# Varying a minibinder against a GNAT-like domain protein

The target is a GNAT-like C-terminal domain-containing protein from Schleiferilactobacillus.

Target sequence: MLTLVNMPPQAQEQIRNQKISFSQWQHCLTNSPKQFIAQLLADPALALTVLSRLAAEDDAYFPAHGLSQQVYIDSYRDLTIWAEDHHAKTGVWGITEVPWLTLTLQHKLFRLGRLQFEPLPSSPDPRLPQAAENWLNVHIPADGPLLAADCDASFQRAQAYFHQRWFCCHSWLLAPALQQLLPATSHIIQFQERFSNVAFFPDDRQAEERIFGGLRDDPGQYPTHTELQRTARRYLLSGQKIGTALGFFHLPA

Starting binder sequence: MSDDDERELERLLRKFVPARDVGRLIRELKRAMRRKGRDQVYRAMRILAQYNVNFNSEEAEEFIKVFRRYSRRSRFPSHQWDYFYRFLFA

Structure prediction before any mutation:
């Protein structure tokens, strides 16, 4: 599994060499998820090992629930994404996004092609259309372009598997400010145009974390390696905010 | 943190920990609230788990309102507040 999700060889060696009790960690995840998360947040290297070994033993769940082995692999690509993020920031292999990766281990989050889906048993926000009782919360992995055809295929797959046509998304990718930072032809603008926004959160700094790789108090300290980074930095220096938005999308029959 | 905010935290936390420990717990939470970005939330998760704090949904909402006011508006990504709420109300 780890090779299929492109886990770097050094990280795979670290995972293999660290001694853990698999059964104790599996038991902790099942019976005390708060303690599971808290203990692993305290030790990013241990988190990398525990999350990866539990994920490696989760393969049988997917065919047993009508999901392909490709969905299993895709759903655990976040292990590598966040391990590489930690390594880029600290120089060592570990994971700090423990609450996020625990959702996949709990079978509450699945990647169906380009997008990830989290089935919600009730509306996460009263500003969403009240006629819809069940929702699919949409998440966007940071590992490729948001090609329109790939996103459309993901929504169709999610509807087919979950039998649900109501999607919600709370993301920087829905922020109206992006229309001033990106061309109208960009994949991000095409993605956001699917949604009807019901709330805006200008003080939410998710966009800064995603665009720049981490938060800074002074926008002048942000990196400018990409055109989006340069444009976003200028926008922030002018006193403007990017924020996030909450939106919904109803997949037509 | 305002005096009203600290009193509200004390009221909530006293349900779960002895009065002797509440002061220490609040001091640790105050230090977490001064951290930046997601470290604020993740450190608070560790502290609350150490003290075995298990809010119901109403208590979790009250706690998050206070925590957000102290943590300043522009310092946290939205998805981490959702994880925080789910953690508090598990």
């Amino acid at each position: 599994m780890l090779t299929l999700v492109n886990m770097p060889p050094q990280a795979q060696e670290q995972i293999r060499n660290q001694k853990i009790s698999f059964s104790q960690w599996q038991h902790c995840l099942t019976n005390s998820p708060k303690q599971f998360i808290a203990q692993l947040l305290a030790d990013p290297a241990l988190a990398l090992t525990v999350l990866s070994r539990l994920a490696a033993e989760d393969d049988a769940y997917f065919p047993a629930h009508g999901l392909s082995q490709q969905v299993y692999i895709d759903s655990y690509r976040d292990l590598t994404i966040w391990a590489e993020d930690h390594h880029a920031k600290t120089g060592v292999w570990g994971i700090t996004e423990v609450p996020w990766l625990t959702l996949t281990l709990q079978h509450k989050l699945f990647r169906l092609g380009r997008l990830q889906f989290e089935p919600l048993p009730s509306s996460p926000d009263p500003r969403l259309p009240q006629a819809a009782e069940n929702w699919l919360n949409v998440h966007i992995p940071a590992d490729g372009p948001l090609l329109a055809a790939d996103c459309d295929a993901s929504f169709q797959r999610a509807q087919a598997y979950f039998h649900q046509r109501w999607f919600c998304c709370h993301s920087w990718l829905l922020a109206p400010a992006l229309q001033q930072l990106l061309p109208a032809t960009s994949h991000i603008i095409q993605f956001q145009e699917r949604f009807s926004n019901v709330a805006f959160f200008p003080d939410d700094r998710q966009a800064e974390e995603r665009i720049f790789g981490g938060l800074r108090d002074d926008p002048g300290q942000y990196p400018t390696h990409t055109e989006l980074q340069r444009t976003a930095r200028r926008y922030l220096l002018s006193g403007q905010k990017i924020g996030t938005a909450l939106g919904f999308f109803h997949l037509p029959a | 943190m305002s005096d009203d905010d600290e009193r509200e935290l004390e009221r909530l936390l006293r349900k779960f920990v002895p009065a002797r420990d509440v002061g220490r717990l609040i001091r640790e939470l105050k230090r977490a609230m001064r951290r930046k970005g997601r470290d604020q939330v993740y450190r608070a998760m560790r502290i609350l788990a150490q003290y075995n704090v298990n809010f119901n949904s109403e208590e979790a909402e009250e706690f998050i309102k206070v925590f957000r006011r102290y943590s300043r508006r522009s310092r946290f990504p939205s998805h981490q507040w959702d994880y925080f709420y789910r953690f508090l109300f598990a």

Every structure and binding effect here is computed rather than measured.

## Ser74→Trp + Leu88→Phe

The binder's Ser74, in a loop, and Leu88, in helix 5, make backbone hydrogen bonds to target Arg205 and Lys34, respectively. Does Ser74→Trp + Leu88→Phe enhance predicted binding over the starting design?

No, it is diminished, and the start remains the running best. The variant cannot be placed reliably on the target. Backbone bonds need no particular side chain, but bulkier ones may disturb their geometry.

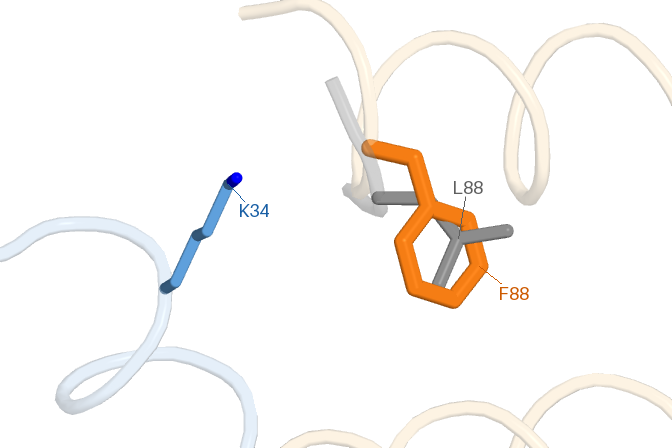
Leu88→Phe is shown with target Lys34; in all close-ups, old side chains are gray, new ones orange and target residues blue. The close-ups each come from a single predicted structure, whose polar contacts are dashed; the text follows the consensus of the predictions, so the two can differ.

## Met45→Trp + Pro77→Asn

Binder Met45, in helix 3, rests against target Leu41 and Pro99, while loop residue Pro77 meets target Gln206. True or false: Met45→Trp + Pro77→Asn strengthens modelled binding?

False; it gets much weaker, with no dependable pose, and the pair is dropped. Rigid tryptophan may not fit where flexible methionine does, though losing proline could also loosen the loop.

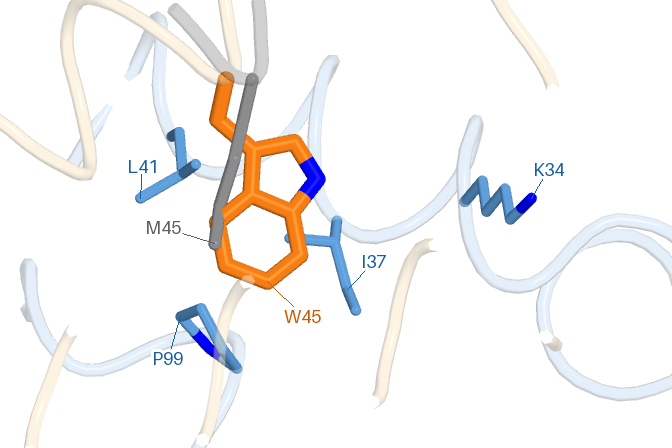
Met45→Trp is shown with target Lys34, Ile37, Leu41 and Pro99.

## Arg75→Gln + Arg86→Glu

The binder's loop residue Arg75 grazes target Asp203, Arg205 and Leu215. Its Arg86, in helix 5, forms a salt bridge with target Glu118. Which way does Arg75→Gln + Arg86→Glu move predicted binding?

Downward: it deteriorates, so the start stays. The pose is uncertain, but a plausible cause is that glutamate turns the attraction to Glu118 into repulsion.

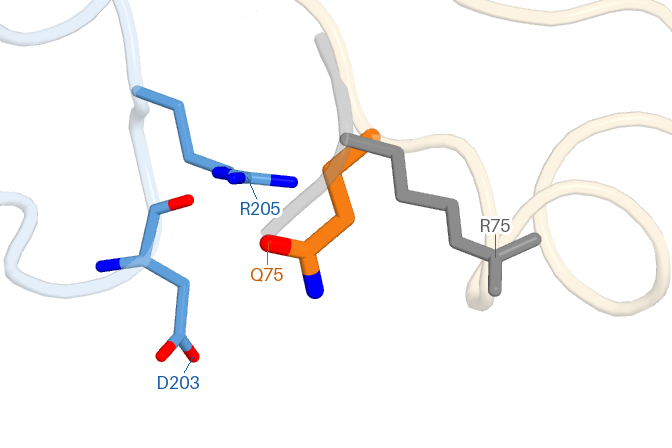
Arg75→Gln is shown with target Asp203 and Arg205.

## Arg38→Lys + Arg75→Asn

Binder Arg38, in helix 3, forms salt bridges with target Glu97 and Glu209 but lies near the target's positive Lys89. Binder Arg75 makes only glancing contacts. Is computed binding enhanced by Arg38→Lys + Arg75→Asn?

Yes, and this variant becomes the running best. Lys38 keeps the bridge to Glu97, Asn75 brushes target Leu215, and binder Val53 gains a backbone hydrogen bond to target Lys34. Less repulsion near the target's Lys89 or Arg205 may help, but neither mutation is tested alone.

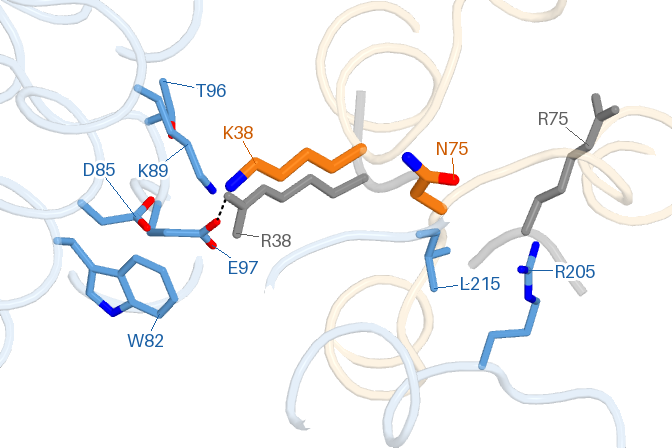
Arg38→Lys + Arg75→Asn is shown with target residues including Lys89, Glu97, Arg205 and Leu215.

## Asn52→Leu + Arg86→Gln

The binder's Asn52, in a loop, lightly contacts target Gln35, and its Arg86 pairs with target Glu118. True or false: Asn52→Leu + Arg86→Gln strengthens predicted binding?

False; it weakens sharply, no trustworthy pose emerges, and the running best stands. Neutral glutamine cannot form a salt bridge, which may explain the loss, although Leu52 could contribute.

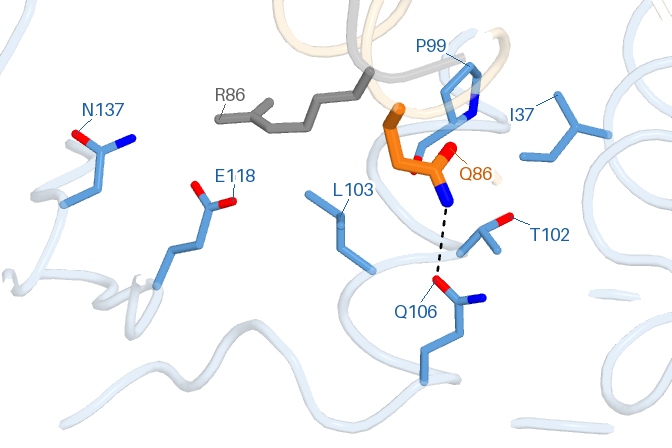
Arg86→Gln is shown with target residues including Leu103, Glu118 and Asn137.

## Ser57→Lys + Tyr83→Asp

Binder Ser57, in helix 4, has no lasting target contact. Tyr83, in binder helix 5, lies against target Pro99 and Trp100. In which direction does Ser57→Lys + Tyr83→Asp shift modelled binding?

Upward, by a large margin, and both mutations are carried forward. Lys57 just reaches target Ser122 and Ser123, while Asp83 touches Pro99 but not Trp100. Binder Arg86 gains contact with target Leu103, and binder Tyr42 loses its hydrogen bond to target Glu97. A smaller residue at 83 may let helix 5 settle better, but the credit belongs to the pair.

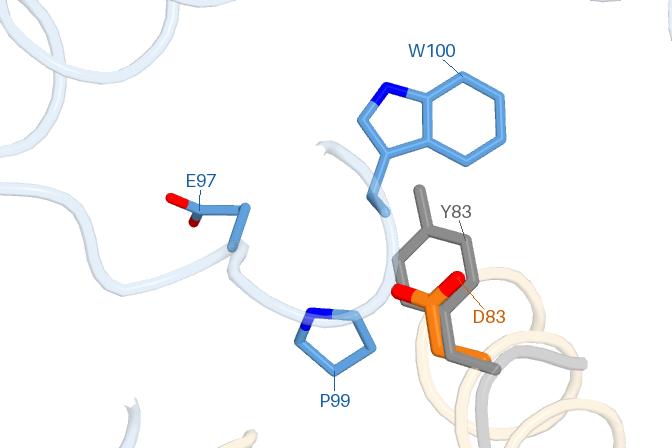
Tyr83→Asp is shown with target Glu97, Pro99 and Trp100.

## Met45→Trp + Asp83→Tyr

The binder's Met45 sits against target Leu41 and Pro99, and its Asp83 also meets Pro99. Is predicted binding enhanced by Met45→Trp + Asp83→Tyr?

No, it is greatly diminished, and the variant is set aside. Trp45 contacts target Ile37, Ala38 and Leu41, while Tyr83 meets target Trp100 and His139. Neither touches Pro99, and the pose shifts. New polar contacts form elsewhere, but binder Val53 loses its bond to target Lys34. The rings probably crowd the patch around Pro99.

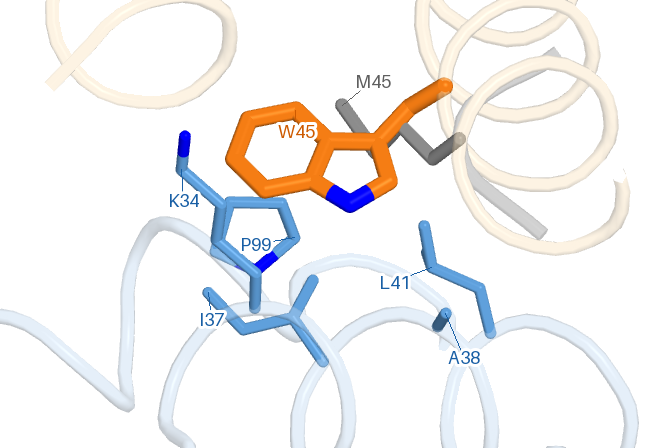
Met45→Trp is shown with target Lys34, Ile37, Ala38, Leu41 and Pro99.

## Pro77→Ser + Gln80→Lys

Binder Pro77 now nestles against target Arg205, Gln206 and Glu209, while Gln80, in binder helix 5, skims Glu209. True or false: Pro77→Ser + Gln80→Lys strengthens computed binding?

False; it gets weaker, and the running best is unchanged. Ser77 keeps contact with Gln206 and hydrogen-bonds to Glu209, and Lys80 forms a salt bridge with target Glu97. Binder positions 75 and 77 both lose Arg205. The contacts do not clearly explain the decline, though exposed polar bonds often add little because water competes for them.

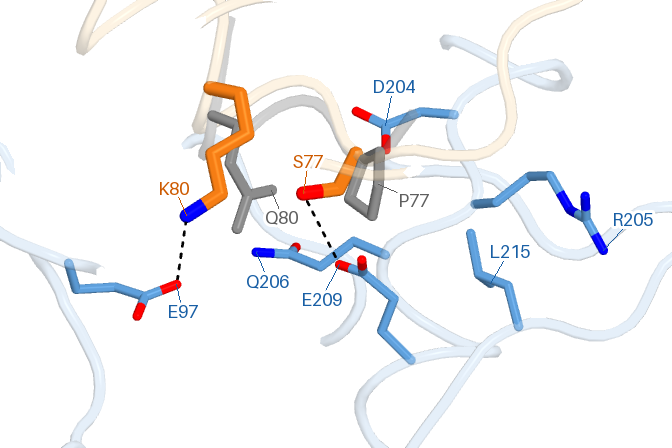
Pro77→Ser + Gln80→Lys is shown with target residues including Glu97, Arg205, Gln206 and Glu209.

## Arg86→Tyr + Ala90→Leu

The binder's Arg86 touches target Leu103 and pairs with Glu118. Its terminal Ala90 hardly reaches target Lys34. Which way does predicted binding go with Arg86→Tyr + Ala90→Leu?

Steeply downward, so the variant is discarded. Leu90 leans on Lys34, and Tyr86 keeps Leu103 but loses the salt bridge. The bridge from binder Lys38 to target Glu97 also disappears, along with some helix 3 packing. These losses seem to outweigh the new contacts.

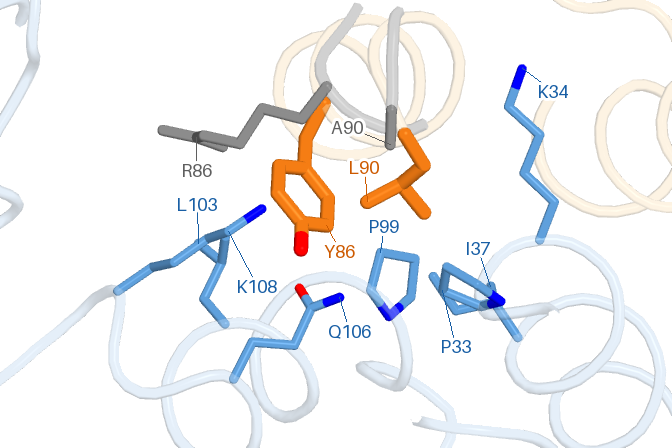
Arg86→Tyr + Ala90→Leu is shown with target residues including Pro33, Lys34 and Leu103.

## Ala44→Thr + Asn75→Arg

Ala44, in binder helix 3, makes no consistent target contact, while binder Asn75 rests on target Arg205. Is modelled binding enhanced by Ala44→Thr + Asn75→Arg?

No, it is much diminished, and neither mutation is kept. Arg75 puts a positive charge beside Arg205, and binder Val53 loses its bond to target Lys34. Repulsion is a likely cause. Thr44 stays off the target, but its branched side chain could also destabilize the helix.

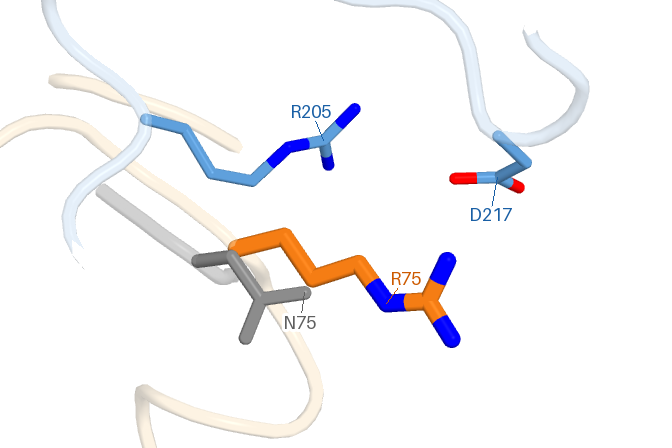
Asn75→Arg is shown with target Arg205 and Asp217.

## Met45→Val + Phe87→His

Binder Met45 covers target Leu41 and Pro99, and Phe87, in binder helix 5, lies against target Lys34 and Ile37. True or false: Met45→Val + Phe87→His strengthens predicted binding?

False; it gets far weaker, the binder's placement becomes uncertain, and the running best holds. Valine is shorter than methionine and histidine more polar than phenylalanine, so either could erode the hydrophobic contact.

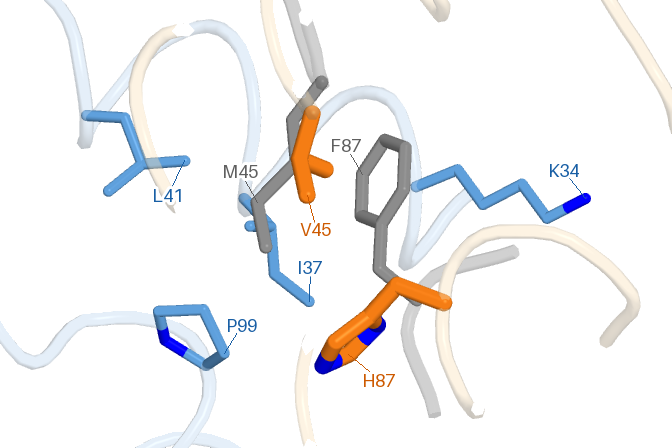
Met45→Val + Phe87→His is shown with target Lys34, Ile37, Leu41 and Pro99.

## Pro77→Thr + Ala90→Leu

The binder's Pro77 contacts target Arg205, Gln206 and Glu209, and its Ala90 grazes target Lys34. In which direction does Pro77→Thr + Ala90→Leu move computed binding?

Upward: it improves, giving a new running best. Thr77 retains only Gln206, and binder Asn75 loosens from Arg205, but Leu90 lies against target Pro33 and Lys34. That added nonpolar contact may supply the gain, though it is not isolated. If so, Tyr86 is the likelier liability in the earlier Leu90 variant.

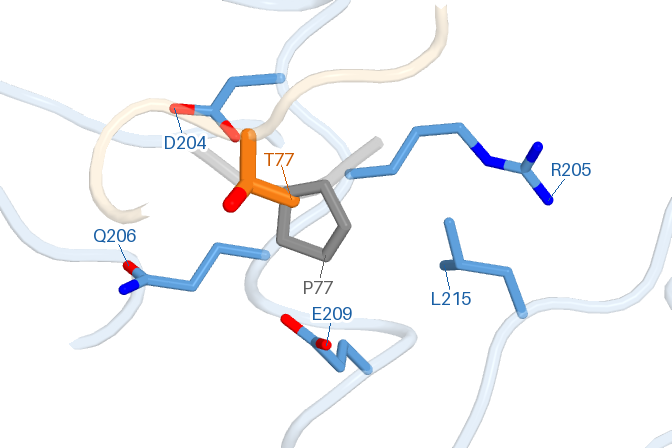
Pro77→Thr is shown with target Asp204, Arg205, Gln206, Glu209 and Leu215.

## His79→Ile + Arg86→Tyr

His79, in binder helix 5, brushes target Gln206 and Arg210. Binder Arg86 still engages target Leu103 and Glu118. Is predicted binding enhanced by His79→Ile + Arg86→Tyr?

No, it is strongly diminished, and the pair is not retained. Ile79 meets Arg210, while Tyr86 contacts target Trp100 and Leu103 and hydrogen-bonds to Glu118. Binder Tyr42, Val53 and Lys57 lose their contacts with target Pro99, Lys34 and Ser122, respectively. A neutral hydrogen bond appears to be a poor substitute for the salt bridge.

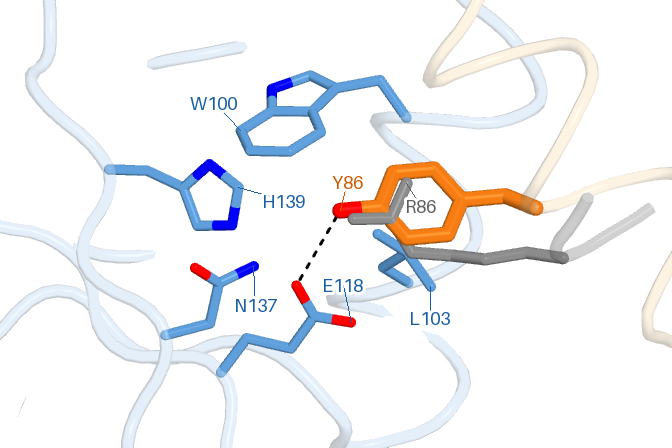
Arg86→Tyr is shown with target Trp100, Leu103, Glu118, Asn137 and His139.

## Arg46→Leu + Asn75→Phe

Arg46, in binder helix 3, stretches across target Ala38, Leu41 and Ala42, while binder Asn75 skims target Arg205 and Leu215. True or false: Arg46→Leu + Asn75→Phe strengthens modelled binding?

False; it gets weaker, and the running best stays. Leu46 keeps Ala38 and Leu41 but misses Ala42, and Phe75 finds no stable partner. Arginine's reach may matter more here than added hydrophobicity.

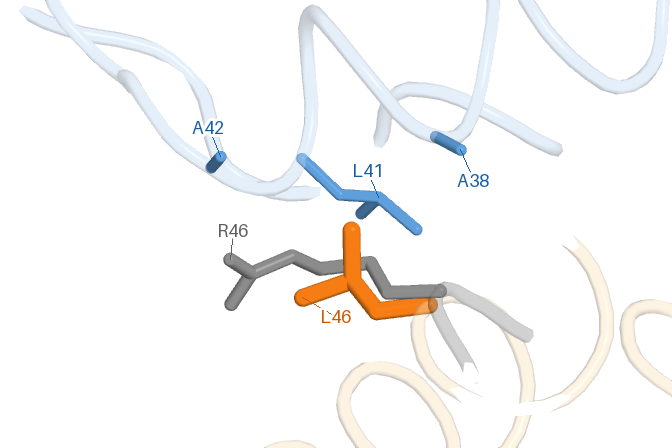
Arg46→Leu is shown with target Ala38, Leu41 and Ala42.

## Which design is best overall?

It carries Arg38→Lys + Ser57→Lys + Arg75→Asn + Pro77→Thr + Tyr83→Asp + Ala90→Leu. It is predicted to bind far better than the start, with a confidently modelled interface.

Final binder sequence: MSDDDERELERLLRKFVPARDVGRLIRELKRAMRRKGKDQVYRAMRILAQYNVNFNKEEAEEFIKVFRRYSRRSNFTSHQWDDFYRFLFL

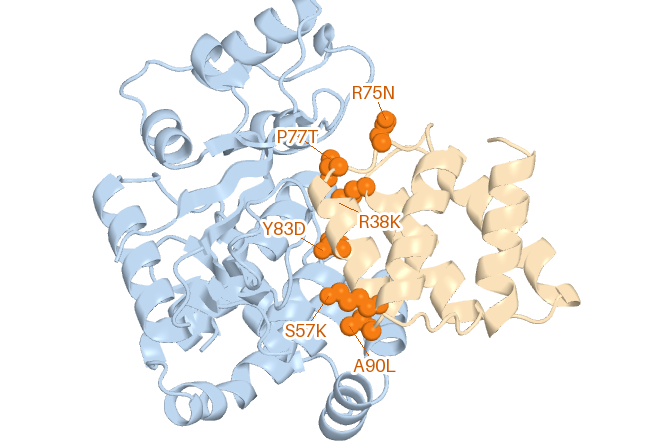
The whole final complex shows the target in pale blue, the binder in pale orange and the side chains that differ from the start as orange spheres.

## What does this target want from a binder?

Because mutations come in pairs, each preference is an inference. The predictions favor nonpolar contact along the target's Pro33–Ala42 stretch and at Pro99. The binder supplies it through aromatic Tyr42 and Phe87, flexible Met45, the long stem of Arg46 and terminal Leu90, with a small residue such as aspartate at 83.

They also favor positive binder residues facing target acids: Lys38 at Glu97 and especially Arg86 at Glu118, since every variant replacing that arginine fares worse. Hydrogen bonds run from binder Ala49 to target Gln35, Val53 and Leu88 to Lys34, Lys57 to Ser122, and Ser78 to Asp204. Small, neutral, polar residues suit binder positions 75 and 77, although Ser77 loses in its pairing.

The predictions disfavor variants with tryptophan or valine at binder position 45, a bulky ring at 83, histidine at 87, or arginine at 75 beside target Arg205. They also caution against gaining a local contact at the cost of established ones elsewhere.